Researcher: The target is a lipid/polyisoprenoid-binding YceI-like domain-containing protein.

Target sequence: MKKLILSLAVIAIALTSCKSEKKVEAKEEVKVEQKVTNPIDSYNVNVAESTVTWKGAHPVGEGHNGTITIEKGLFDVEGGVLKAGEFTLDMKTISCSDLEGKKKAGLEGHLKNEDFFNVEKFPSSKFVVASSEVKDGKLHITGNLTIKDVTKSITIPATLTENGNDVTLKSEVFGVDRTDFGVKYGSGKFFDNLKNKAINDVIEFSFDIKARK

Starting minibinder: GITAEELAELFELIMDYDDVDAAEIFVKAAKDFSKEEINKVVNEYAKENELDYTLELKSVTDDKVEFKFTDKNGKKGVFKIYKGGNAGPVPE

Modeller: Every structure and binding outcome here comes from computation, with no experimental measurement behind it.

Researcher: What does F69→Q/N86→Q do to the binder?

Modeller: Predicted affinity rises, and this variant becomes the template. In strand 4, Q86 keeps asparagine's hydrogen bond to the backbone of target G106 and its contact with H110. In strand 2, Q69 only grazes target F191, where phenylalanine rested. Binder L51 gains a backbone hydrogen bond to target N193, while binder D16 loses one to N196. Neither edit can be credited alone.

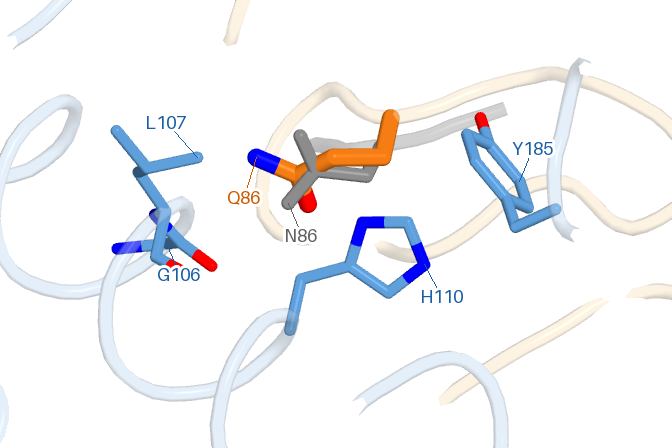
N86→Q beside target G106, L107 and H110, with the old side chain gray, the new one orange and target residues blue. Throughout, dashed lines are the polar contacts of just the one model drawn; a bond that most other predictions lack is treated as absent in the text.

Researcher: And V20→Q/G88→W?

Modeller: It ranks far worse, with no reliable binding arrangement. V20, in helix 2, lay against target K102 and K103, and G88 hydrogen-bonded through its backbone to target Y185. Tryptophan may not fit glycine's space, and glutamine may suit the lysines' hydrocarbon stems less than valine.

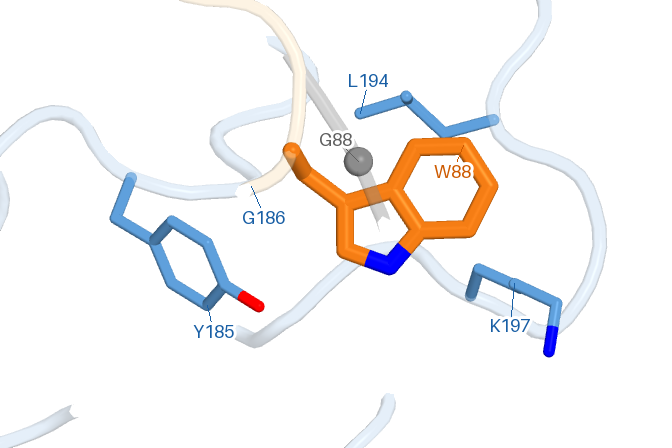
G88→W with target Y185, G186, L194 and K197.

Researcher: What about D18→E/N49→D?

Modeller: Predicted affinity is lower. Loop residue 18 loses its salt bridge to target K197, although binder D16 picks one up. D49 gains a backbone hydrogen bond to target K195, but binder I14, M15 and L51 each lose one. Keeping the charge at 18 does not preserve the pairing, perhaps because length matters.

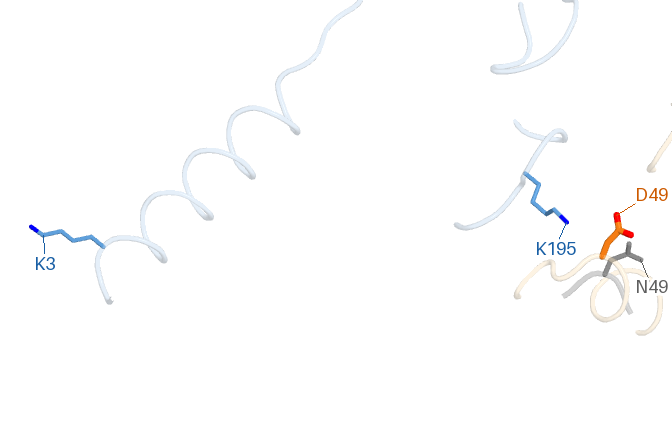
N49→D with target K3 and K195.

Researcher: How does D52→Q/G84→F fare?

Modeller: It is computed to be strongly unfavorable. Both sit in loops. Position 52 still just brushes target N193, while F84 now lies against target G106 and H110. Added contact doesn't explain the drop; the loop may need glycine's flexibility.

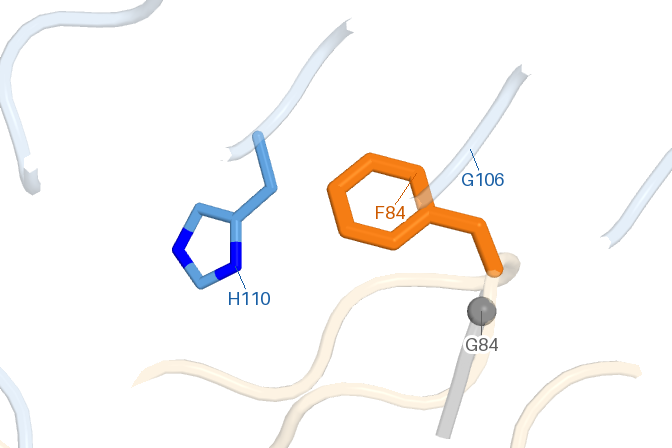
G84→F near target G106 and H110, with the old binder laid onto the new pose.

Researcher: And L51→F/K64→E?

Modeller: Predicted affinity falls sharply, and the binder's placement becomes uncertain. Loop residue L51 leaned on target K195 and hydrogen-bonded to N193. K64, in strand 2, formed a salt bridge with target E114, so reversing its charge plausibly brings repulsion.

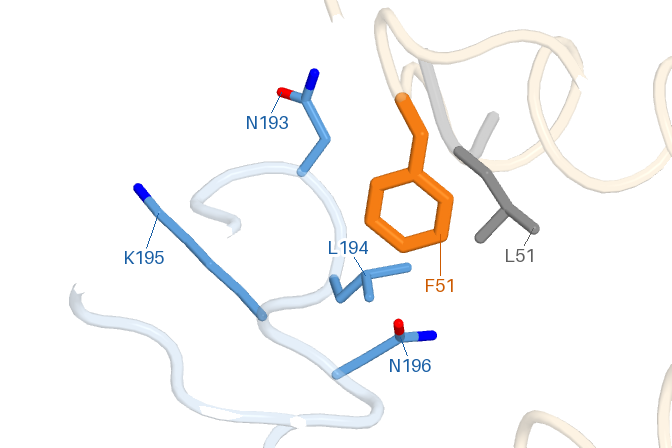
L51→F with target N193, L194, K195 and N196.

Researcher: What happens with L51→H/Q69→R?

Modeller: The variant ranks much worse. H51 still meets target K195 but loses the backbone hydrogen bond to N193, and R69 only skims target F191, D192 and L194. Both rings tried at 51 accompany large drops, suggesting leucine fits better, though neither comes alone.

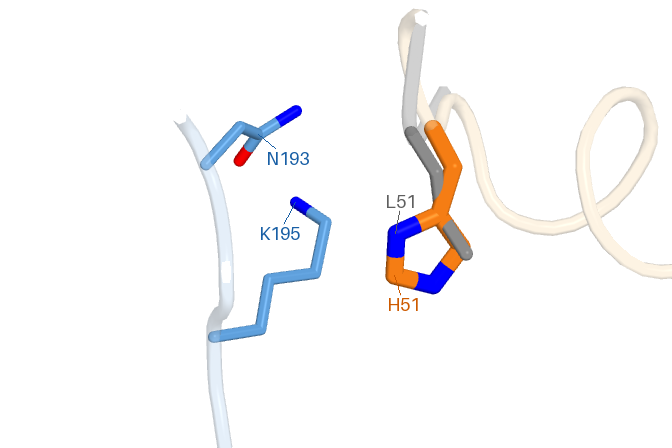
L51→H with target N193 and K195.

Researcher: And Q86→H/A87→V?

Modeller: This pair is predicted to be very harmful. H86 touches target G106, L107 and H110 but gives up the hydrogen bond to G106. V87 keeps its backbone bond to target Y185. New polar contacts with target K195 apparently don't compensate.

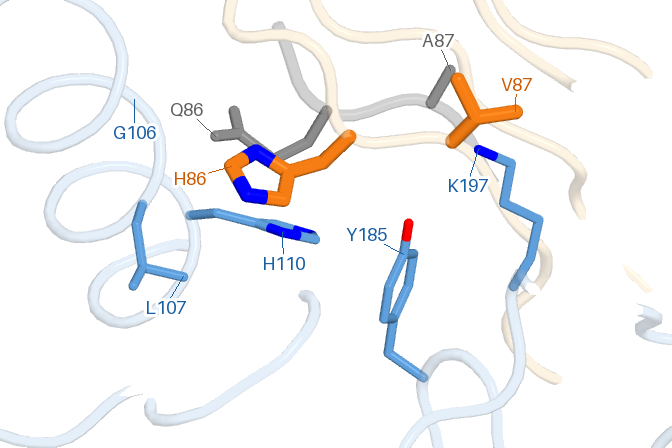
Q86→H/A87→V with target G106, L107, H110 and Y185.

Researcher: How about E48→I/A87→Q?

Modeller: Predicted affinity is far lower, and no dependable complex emerges. E48, in helix 3, had no lasting target contact. A87 bonded to target Y185 through its backbone. As with valine, a larger side chain may crowd this stretch of strand 4.

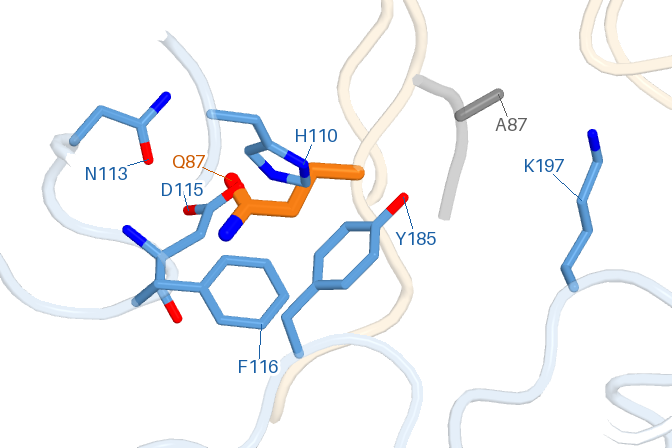
A87→Q laid onto the template's pose, near target H110, D115 and Y185.

Researcher: And I14→F/E48→N?

Modeller: It ranks worse. In helix 1, F14 retains the backbone hydrogen bond to target K197, N48 stays clear of the target, and binder N49 gains a hydrogen bond to target K195. These contacts leave the decline unexplained.

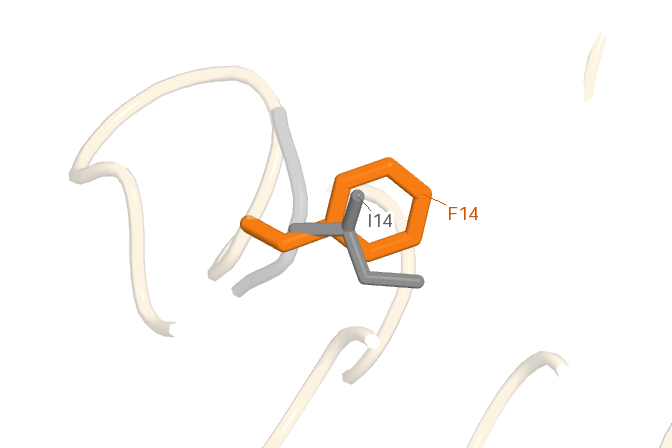
I14→F, with no target residue close enough to draw.

Researcher: What does M15→E/P91→Q do?

Modeller: Predicted affinity falls steeply, leaving the docking unresolved. M15, in helix 1, rested on target K197 and made backbone hydrogen bonds to it and N196. P91, near the binder's end, nestled against target K184, F190 and F191. Polar replacements probably serve these nonpolar contacts poorly.

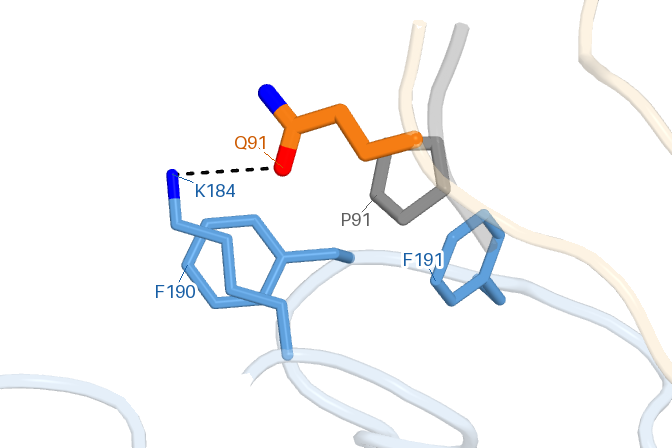
P91→Q with target K184, F190 and F191.

Researcher: And D16→N/E24→D?

Modeller: That is computed to be unfavorable. N16, like the aspartate, hardly touches target N196. In helix 2, D24 loses glutamate's salt bridge to target K102, probably through shorter reach. Binder M15 also loses its backbone bond to target K197.

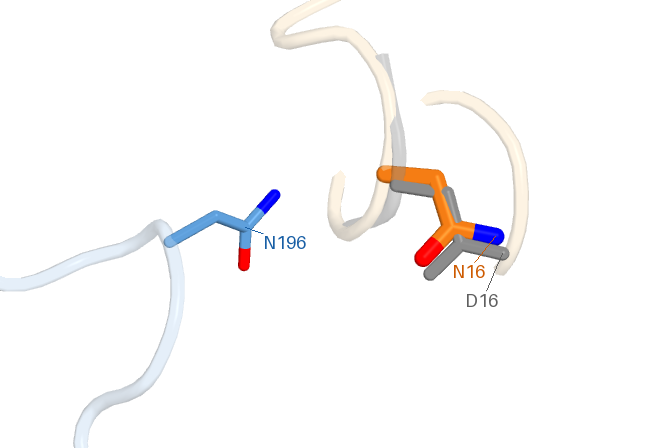
D16→N with target N196.

Researcher: What about N49→Y/V90→Y?

Modeller: The variant ranks far worse and has no trustworthy placement. N49 only grazed target K195, whereas V90, in strand 4, sat against target D115 and Y185. Tyrosine may be too large for valine's spot.

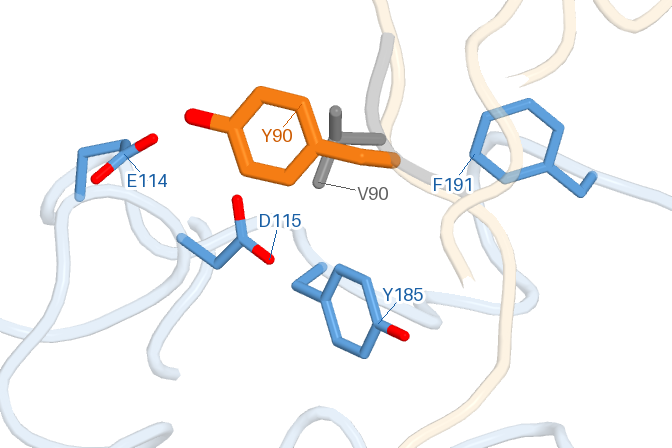
V90→Y with target E114, D115, Y185 and F191.

Researcher: And V20→K/E48→D?

Modeller: Predicted affinity is much lower, again without a credible complex. E48 had no stable target contact. Lysine at 20 would put positive charge beside target K102 and K103, but neutral glutamine also accompanied a large drop, so losing valine's compact nonpolar surface may be the shared cause.

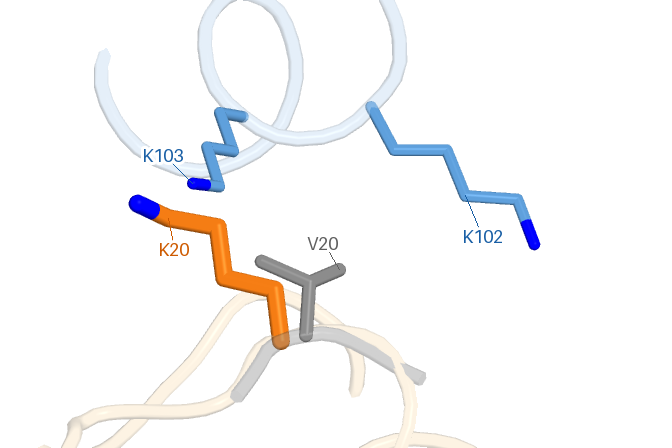
V20→K laid onto the template's pose, beside target K102 and K103.

Researcher: How does E50→D/V78→I fare?

Modeller: It ranks better and becomes the template. Loop residue 50, previously just brushing target N193 and K195, now makes a backbone hydrogen bond to N193. I78, in strand 3, stays off the target like valine, so any contribution from it is probably indirect.

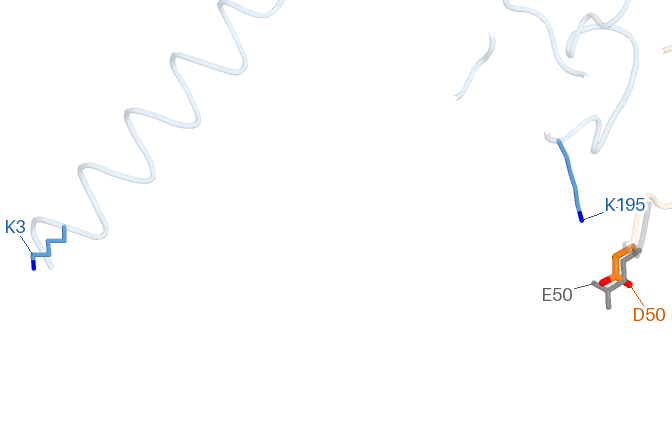
E50→D with target K3 and K195.

Researcher: And D50→V/Q86→Y?

Modeller: Predicted affinity drops a long way. V50 loses the bond to target N193. Y86, like histidine earlier, touches target G106, L107 and H110 without hydrogen-bonding to G106, suggesting that ring contact cannot replace the amide's bond. Binder G88 also loses its backbone bond to target Y185.

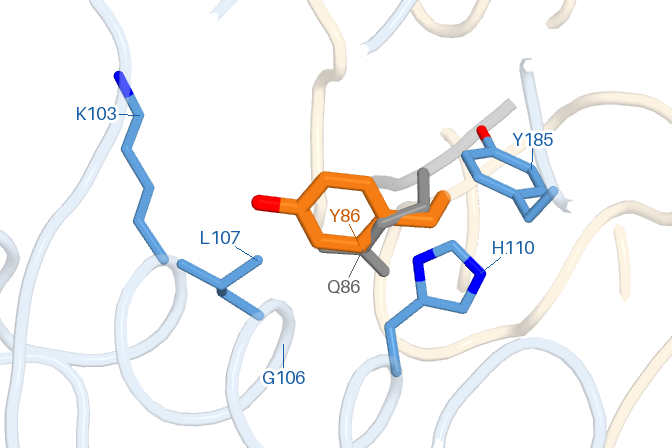
Q86→Y with target G106, L107 and H110.

Researcher: What about I14→V/P89→S?

Modeller: It is predicted to be harmful. V14 keeps its backbone bond to target K197, and S89, in strand 4, keeps the main-chain pairing with target G186. However, proline's contacts with target F191 and L194 vanish, and binder V90 and P91 lose contacts too. The ring likely supplies nonpolar surface and rigidity.

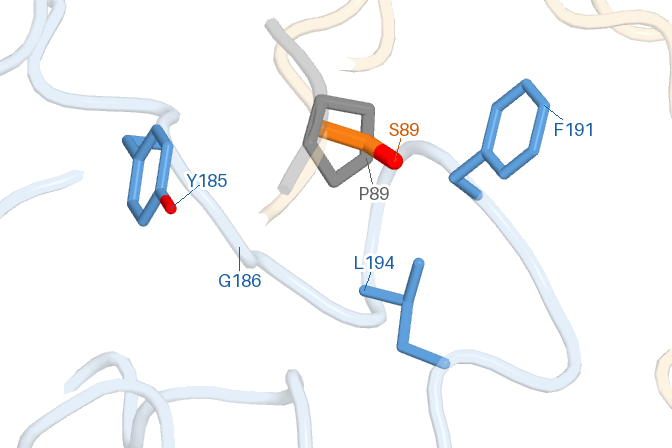
P89→S with target Y185, G186, F191 and L194.

Researcher: And A46→L/I81→V?

Modeller: Predicted affinity is higher, making this the template. Neither position, in helix 3 and strand 3 respectively, holds a target contact before or after. Binder L51 and D52 now rest against target N193, though L51 loses its backbone bond there and binder Q86 eases off target G106. Adjusted packing within the binder is a possible cause.

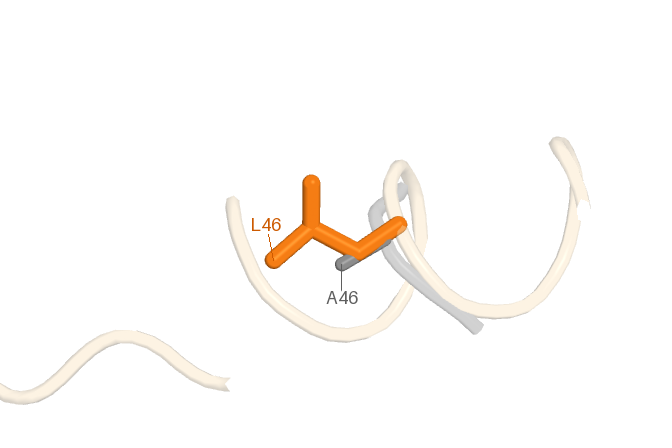
A46→L, with no target residue close enough to draw.

Researcher: What does Y53→Q/V90→S do?

Modeller: It ranks far worse. Q53, in a loop, gains a hydrogen bond to the backbone of target N193 and contact with L194, but binder N49 and D50 lose their backbone bonds to the target. S90 keeps target Y185 and loses D115. Together with the tyrosine variant, this suggests that 90 prefers a modest nonpolar side chain.

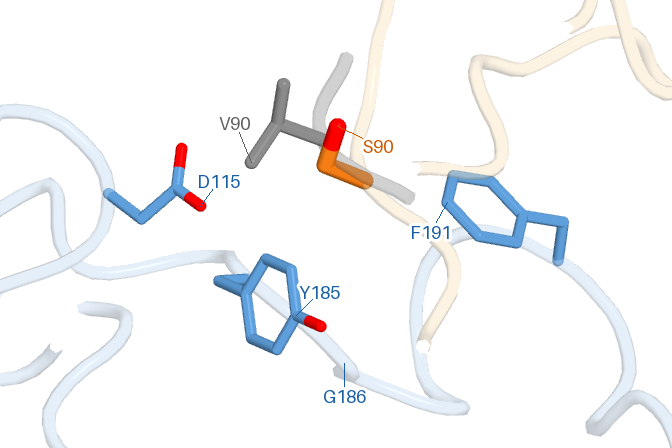
V90→S with target D115, Y185, G186 and F191.

Researcher: Which design is best overall?

Modeller: The template carrying A46→L/E50→D/F69→Q/V78→I/I81→V/N86→Q. It ranks far better than the start, and its predicted interface is confident.

Final sequence: GITAEELAELFELIMDYDDVDAAEIFVKAAKDFSKEEINKVVNEYLKENDLDYTLELKSVTDDKVEFKQTDKNGKKGIFKVYKGGQAGPVPE

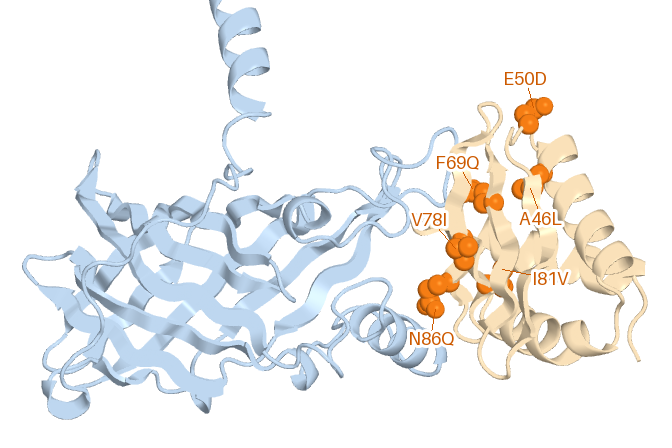
The final complex, with the target pale blue, the binder pale orange and side chains that differ from the start as orange spheres.

Researcher: What does this target want from a binder?

Modeller: The edits come in pairs, so single-position preferences remain inferences. The predictions favor a strand running along target Y185 and G186, with small residues at binder 87 and 88, proline at 89 and 91 against the patch around target F191, and valine at 90. An amide at binder 86 reaches target G106, while binder Y82 meets target H110, N113 and D115.

They also favor complementary charges: binder D18 for target K197, D21 and E24 for K102, and lysines at 64 and 80 for the acidic E114/D115 patch. Binder M15, V20 and L51 offer nonpolar surface to target lysines, and the backbone at binder 14, 15, 49 and 50 hydrogen-bonds to the target's N193–K197 loop.

The predictions disfavor rings at binder 51, 84 and 86, added bulk at 87, 88 and 90, polar replacements at 15, 20 and 89–91, and changes to the length or charge of salt-bridging side chains.